Q: The target is an SgcJ/EcaC family oxidoreductase: MSDASTQIEKLYRELLDFWNRQDVKGMASLFAMDGSIVGFDGSLMNGKIQMESEIGQIFAHHRTASYVGIIREIRLLRKDVALLRAVAGMVQKGENGKNRCI

The starting design is a 70-residue minibinder: QNIREFYPYMLFHEPFRIGVHGALPPSISEEEADRTGEELVRIVEEAPEEESRRSLRRRLLDALRAAFRQ

Where do they meet?

A: The binder's two strands pair with the target's backbone around Leu84 and Ser36 to Val38, near the target's hydrophobic Leu15 and Phe31. Its first helix lies against target Arg75 and Leu77, and its second against target Asp34 and Leu44. All structures and binding effects here are computed estimates, unconfirmed by experiment. Each candidate is compared with the template, the best design so far.

Q: Does F6V/I18Y improve binding?

A: No, predicted binding is neither better nor worse. In the first strand, Val6 trades packing on target Arg85 for a backbone bond to target Ala86. In the second, the larger Tyr18 keeps isoleucine's contacts and also reaches target Leu11 and Leu15.

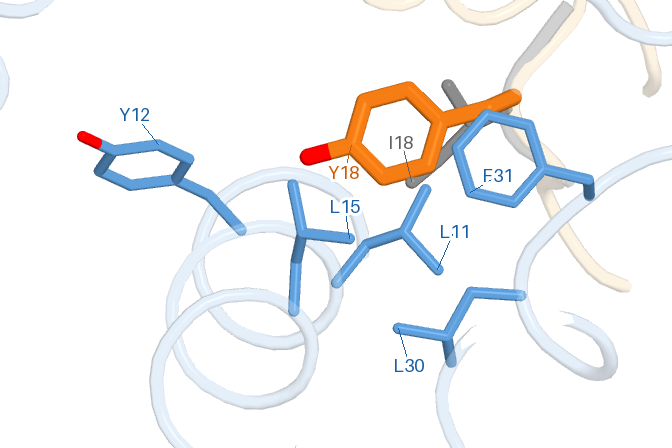
I18Y near target Leu11, Leu15, Leu30 and Phe31, with the old side chain gray, the new one orange and the target blue. The close-ups each come from a single predicted structure, whose polar contacts are dashed; the discussion ignores those that don't recur across predictions.

Q: Claim: E49D/R57Q binds better than the template. Agree or disagree?

A: Disagree; it is predicted to be about equal. Loop position 49 hardly meets the target either way. In the second helix, neutral Gln57 loses arginine's salt bridge to target Asp34 but still bonds to that residue's backbone.

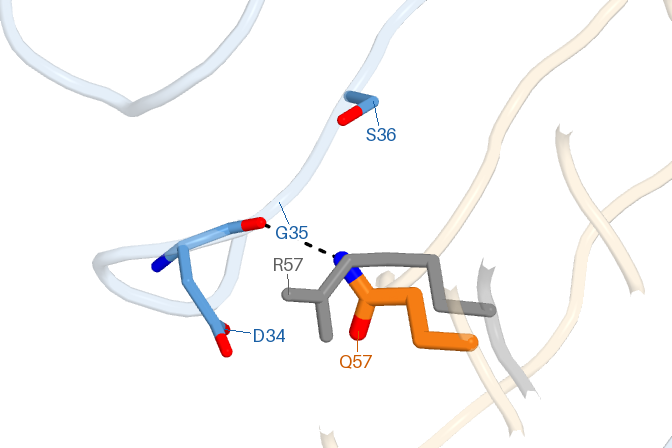
R57Q beside target Asp34, Gly35 and Ser36.

Q: Is it true that R17Q/A47K leaves binding unaffected?

A: Yes, essentially, in the prediction. Second-strand Gln17 loses contact with target Ser29 and Leu30 but stays on target Phe31 and Ala32. Loop residue 47 bonds to target Arg78 through its backbone, which lysine does as alanine did.

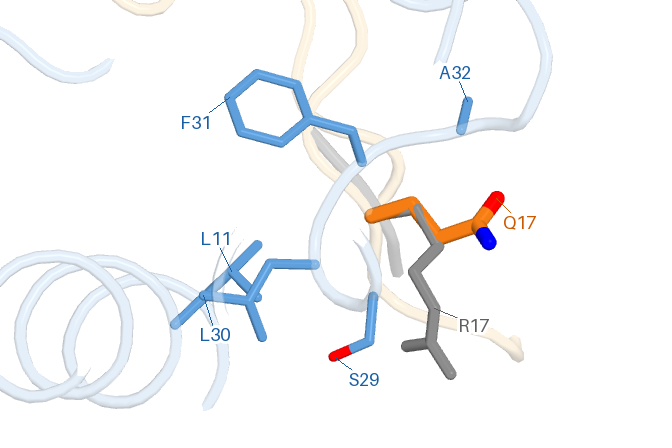
R17Q with target Ser29 to Ala32.

Q: Determine whether binding rises after A23M/R57L.

A: No, predicted binding stays flat. Second-strand Met23 keeps the backbone bond to target Val38, while its longer side chain moves from target Phe40 to Tyr67 and Ile102. Leu57 largely abandons target Asp34, suggesting that arginine's salt bridge is dispensable.

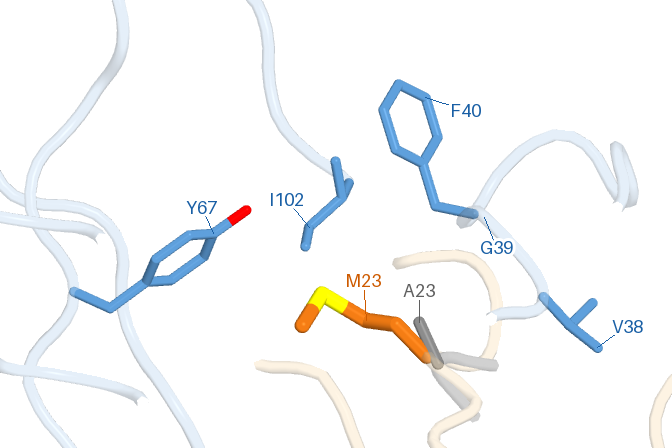
A23M among target Val38, Phe40, Tyr67 and Ile102.

Q: Characterise the outcome of F6A/R57L.

A: Predicted binding is unchanged. Ala6 lacks the ring that rested on target Arg85, and Leu57 again only grazes target Asp34. Neither original side chain seems essential in this template.

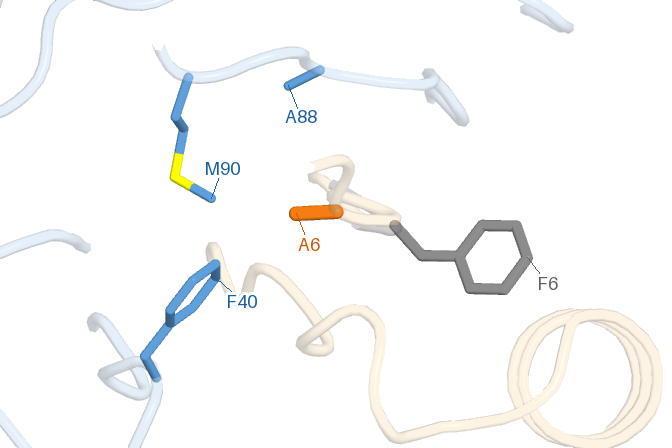
F6A near target Phe40, Ala88 and Met90, with the old binder laid onto the new pose.

Q: Is P8T/H21I an improvement?

A: No, the prediction is about level. First-strand Pro8 only brushes the target, whereas Thr8 packs on target Leu84 and bonds to its backbone. Second-strand Ile21 keeps histidine's backbone bonds and its contact with target Phe31, but exchanges target Leu15 for Ile37.

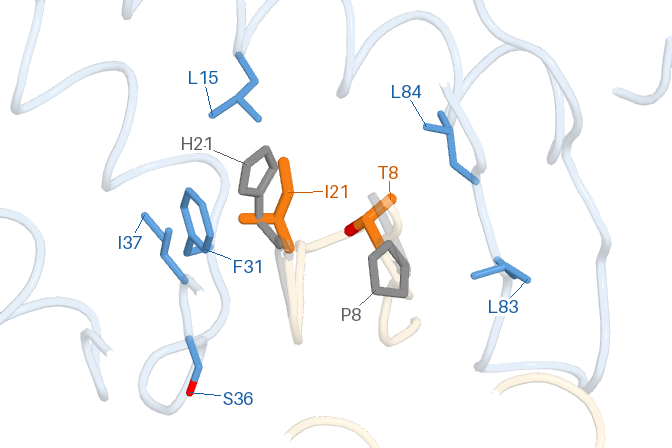
P8T and H21I with target Leu15, Phe31, Ile37 and Leu84.

Q: Claim: I18M/L24K is the better binder. Agree or disagree?

A: Disagree; it is predicted to bind worse. Met18 shifts from target Leu30 to Leu15, and loop residue Lys24 loses leucine's faint contact with target Phe40. The first strand gains backbone bonds to target Ala86 and Met90, but binder Ala23 loses its bond to target Val38. Neither substitution can be blamed alone.

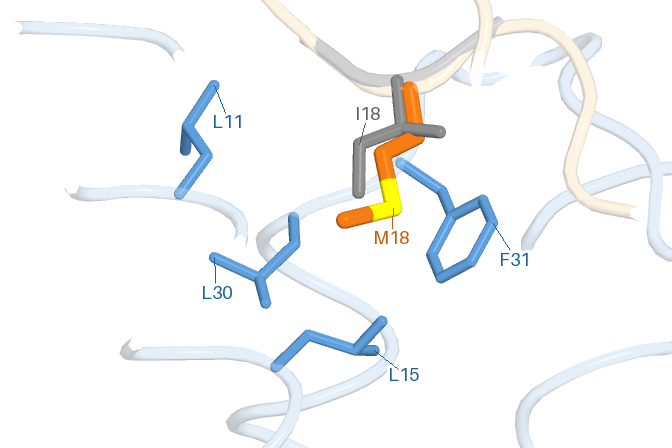
I18M among target Leu11, Leu15, Leu30 and Phe31.

Q: Would E5D/E38P leave binding unaffected?

A: Yes, essentially, as modelled. The shorter Asp5 in the first strand stops packing on target Ala88, and Pro38 in the first helix loses glutamate's salt bridge to target Arg75. The contacts do not explain why these losses are tolerated.

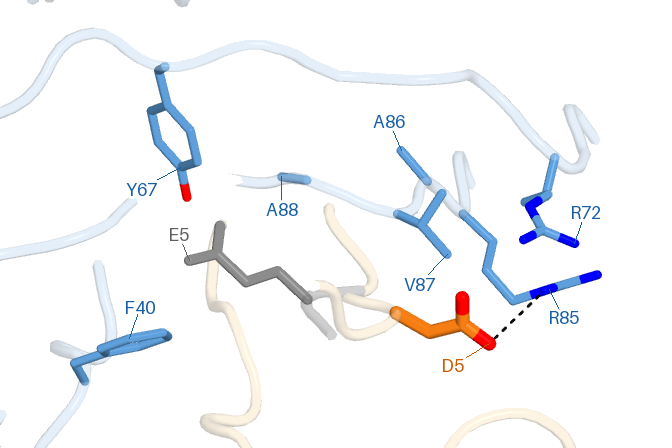
E5D near target Arg85 to Ala88.

Q: Determine whether binding rises after P8N/H21M.

A: Yes, predicted binding rises, and this candidate becomes the template. Unlike proline, Asn8 has a backbone NH available for strand pairing. It bonds to the backbone of target Ala86 and also hydrogen-bonds to target Tyr67. The first strand now pairs in a shifted register, with binder Arg4 and Asn2 bonding to target Met90 and Gln92.

Met21 keeps histidine's contacts, and its nonpolar side chain may better suit target Leu15 and Phe31, though the substitutions share the credit. P8T/H21I also removed the proline and I18M/L24K also reached target Met90, so neither feature guarantees a gain.

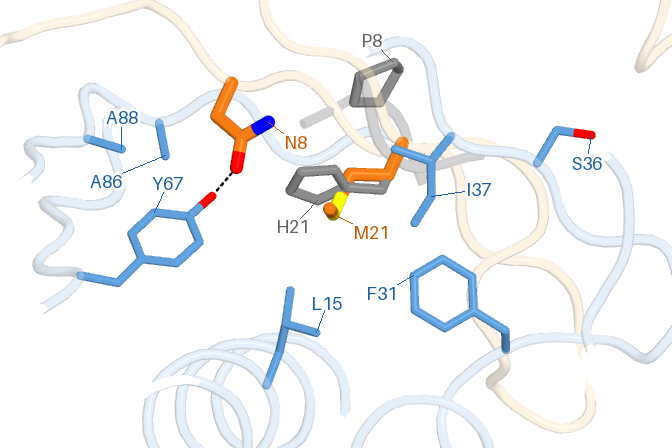
P8N and H21M with target Leu15, Phe31, Tyr67 and Ala86.

Q: Characterise the outcome of N2I/R17L.

A: Computed binding is unchanged. Near the binder's N-terminus, Ile2 trades the backbone bond to target Gln92 for packing on target Gly89. Leu17 loses arginine's bond to target Ser29 but still covers target Leu30 to Ala32, so a charge seems unnecessary there.

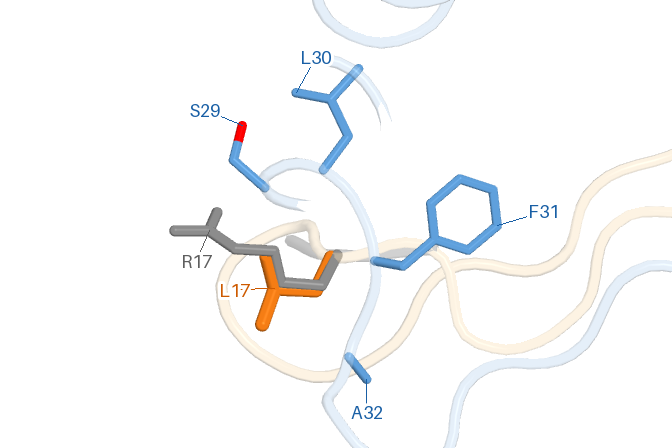
R17L against target Ser29 to Ala32.

Q: Does N2S/V41E improve binding?

A: No, it is a predicted regression. Ser2 lets go of target Gln92. In the first helix, Glu41 keeps valine's packing on target Arg75 and Leu77 and gains a salt bridge to that arginine. However, it brings a charge against target Leu77 and Leu83 and close to the like-charged target Glu73, which may outweigh the bridge.

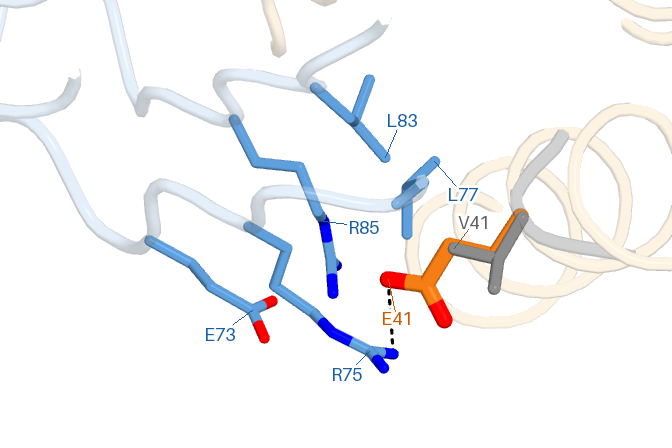
V41E among target Glu73, Arg75, Leu77 and Leu83.

Q: Claim: N8T/V20A beats the template. Agree or disagree?

A: Disagree; predicted binding is worse. Thr8 retains the backbone bond to target Ala86 but loses asparagine's bond to target Tyr67, a plausible cost. Second-strand position 20 only skims target Ser36 either way, although alanine could also weaken the strand.

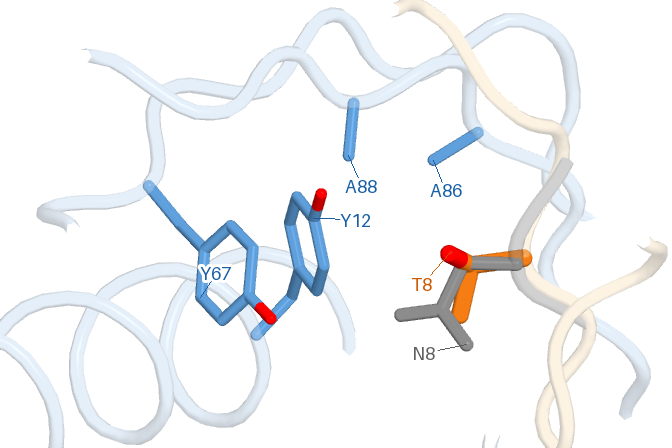
N8T near target Tyr12, Tyr67, Ala86 and Ala88.

Q: Is it true that Q1D/R17Q leaves binding unaffected?

A: Yes, the prediction scarcely moves. Terminal Asp1 loses glutamine's contact with target Val91, and Gln17 again gives up target Ser29 and Leu30 while holding target Phe31 and Ala32. Both positions appear tolerant.

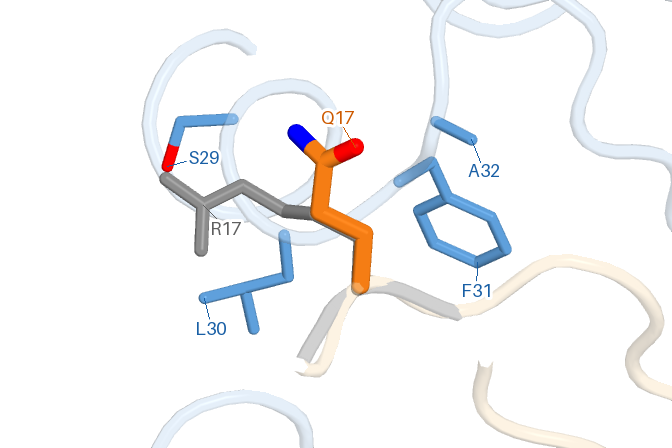
R17Q beside target Ser29 to Ala32.

Q: Determine whether binding rises after F6W/G22M.

A: No, predicted binding falls sharply. In this template, Phe6 lies among target Phe40, Tyr67 and Ala88 to Met90. Trp6 keeps those contacts and adds a hydrogen bond to target Tyr67. Second-strand Met22 packs on target Val38, which glycine scarcely touched, while binder Arg65 loses its contact there. Crowding by either larger residue is possible, but the contacts do not account for so large a drop.

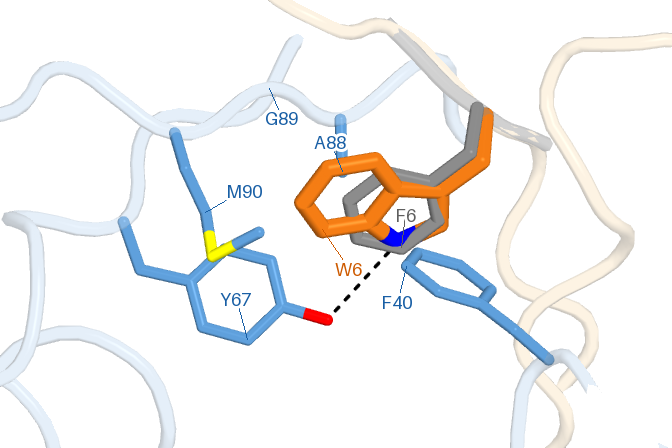
F6W among target Phe40, Tyr67, Ala88 and Met90.

Q: Characterise the outcome of I3F/L40E.

A: Predicted binding is impaired. Near the N-terminus, Phe3 packs on target Gly89 and Met90, which isoleucine only brushed. First-helix position 40 stays marginal to target Leu83. These contacts offer no clear cause, though replacing leucine with a charge might disturb the binder's own packing.

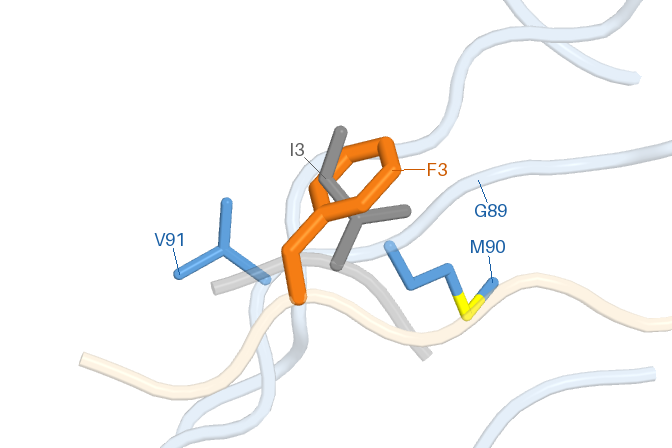
I3F beside target Gly89, Met90 and Val91.

Q: Does G22E/E38R represent an improvement?

A: No, the model indicates a regression. Glu22 puts a charge against the hydrophobic target Val38, and Arg38 loses the salt bridge to target Arg75. That bridge was lost without penalty in an earlier template, and both candidates replacing Gly22 fare worse. This points to position 22, without isolating it.

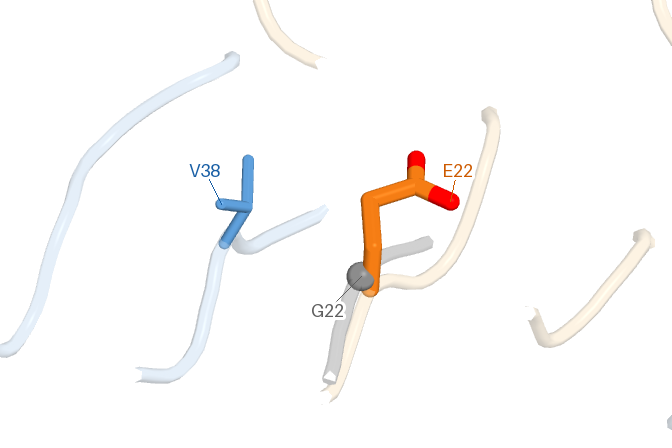
G22E against target Val38.

Q: Claim: M10I/E14K binds better than the template. Agree or disagree?

A: Agree, it is predicted to bind better, and it becomes the template. First-strand Ile10 loses methionine's contact with target Leu15 but stays on target Tyr12 and Leu84, and its branched side chain favors a strand. In the following loop, Lys14 keeps the backbone bond to target Asp80 and adds packing on target Lys79 and a bond to its backbone. Replacing a negative charge with a positive one beside that aspartate probably helps, though neither substitution is tested alone.

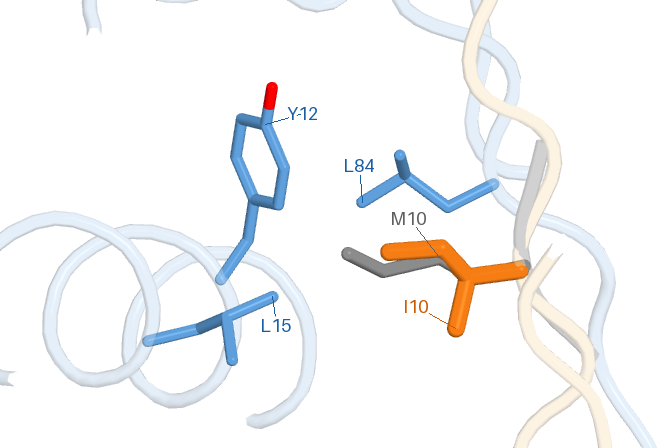
M10I with target Tyr12, Leu15 and Leu84.

Q: Which design is best overall?

A: The one carrying P8N/M10I/E14K/H21M, which has a confidently modelled interface and is predicted to bind better than the start: QNIREFYNYILFHKPFRIGVMGALPPSISEEEADRTGEELVRIVEEAPEEESRRSLRRRLLDALRAAFRQ

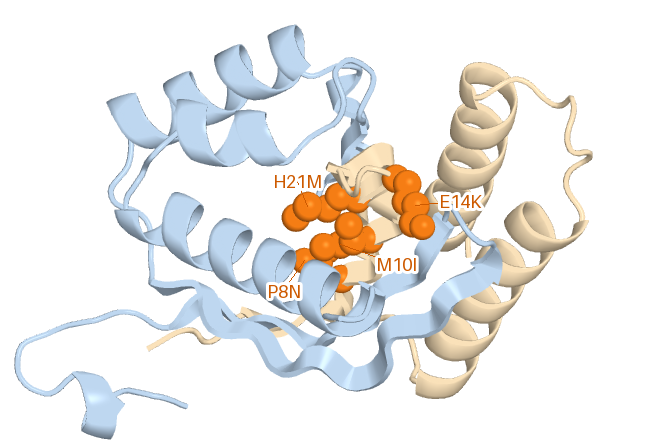
The final complex, with the target pale blue, the binder pale orange and the substituted side chains as orange spheres.

Q: What does this target want from a binder?

A: The predictions favor backbone pairing along two stretches of the target, Asp80 to Met90 and Leu30 to Val38, supported by hydrophobic side chains. Binder Phe6 rests on target Phe40 and Tyr67, Ile10 and Phe12 on target Leu84, and Ile18 and Met21 on target Leu15 and Phe31. From the helices, Val41 and Val44 cover target Leu77, and Phe68 covers target Val38 and Phe40.

Among polar residues, the predictions favor asparagine at binder position 8, reaching target Tyr67, and lysine at 14, beside target Asp80. Binder positions 17 and 57 tolerate losing their charge. They disfavor candidates that replace Gly22, enlarge Phe6 or put glutamate at 40 or 41, although each of those changes comes paired with another. Extra contacts alone do not ensure better predicted binding.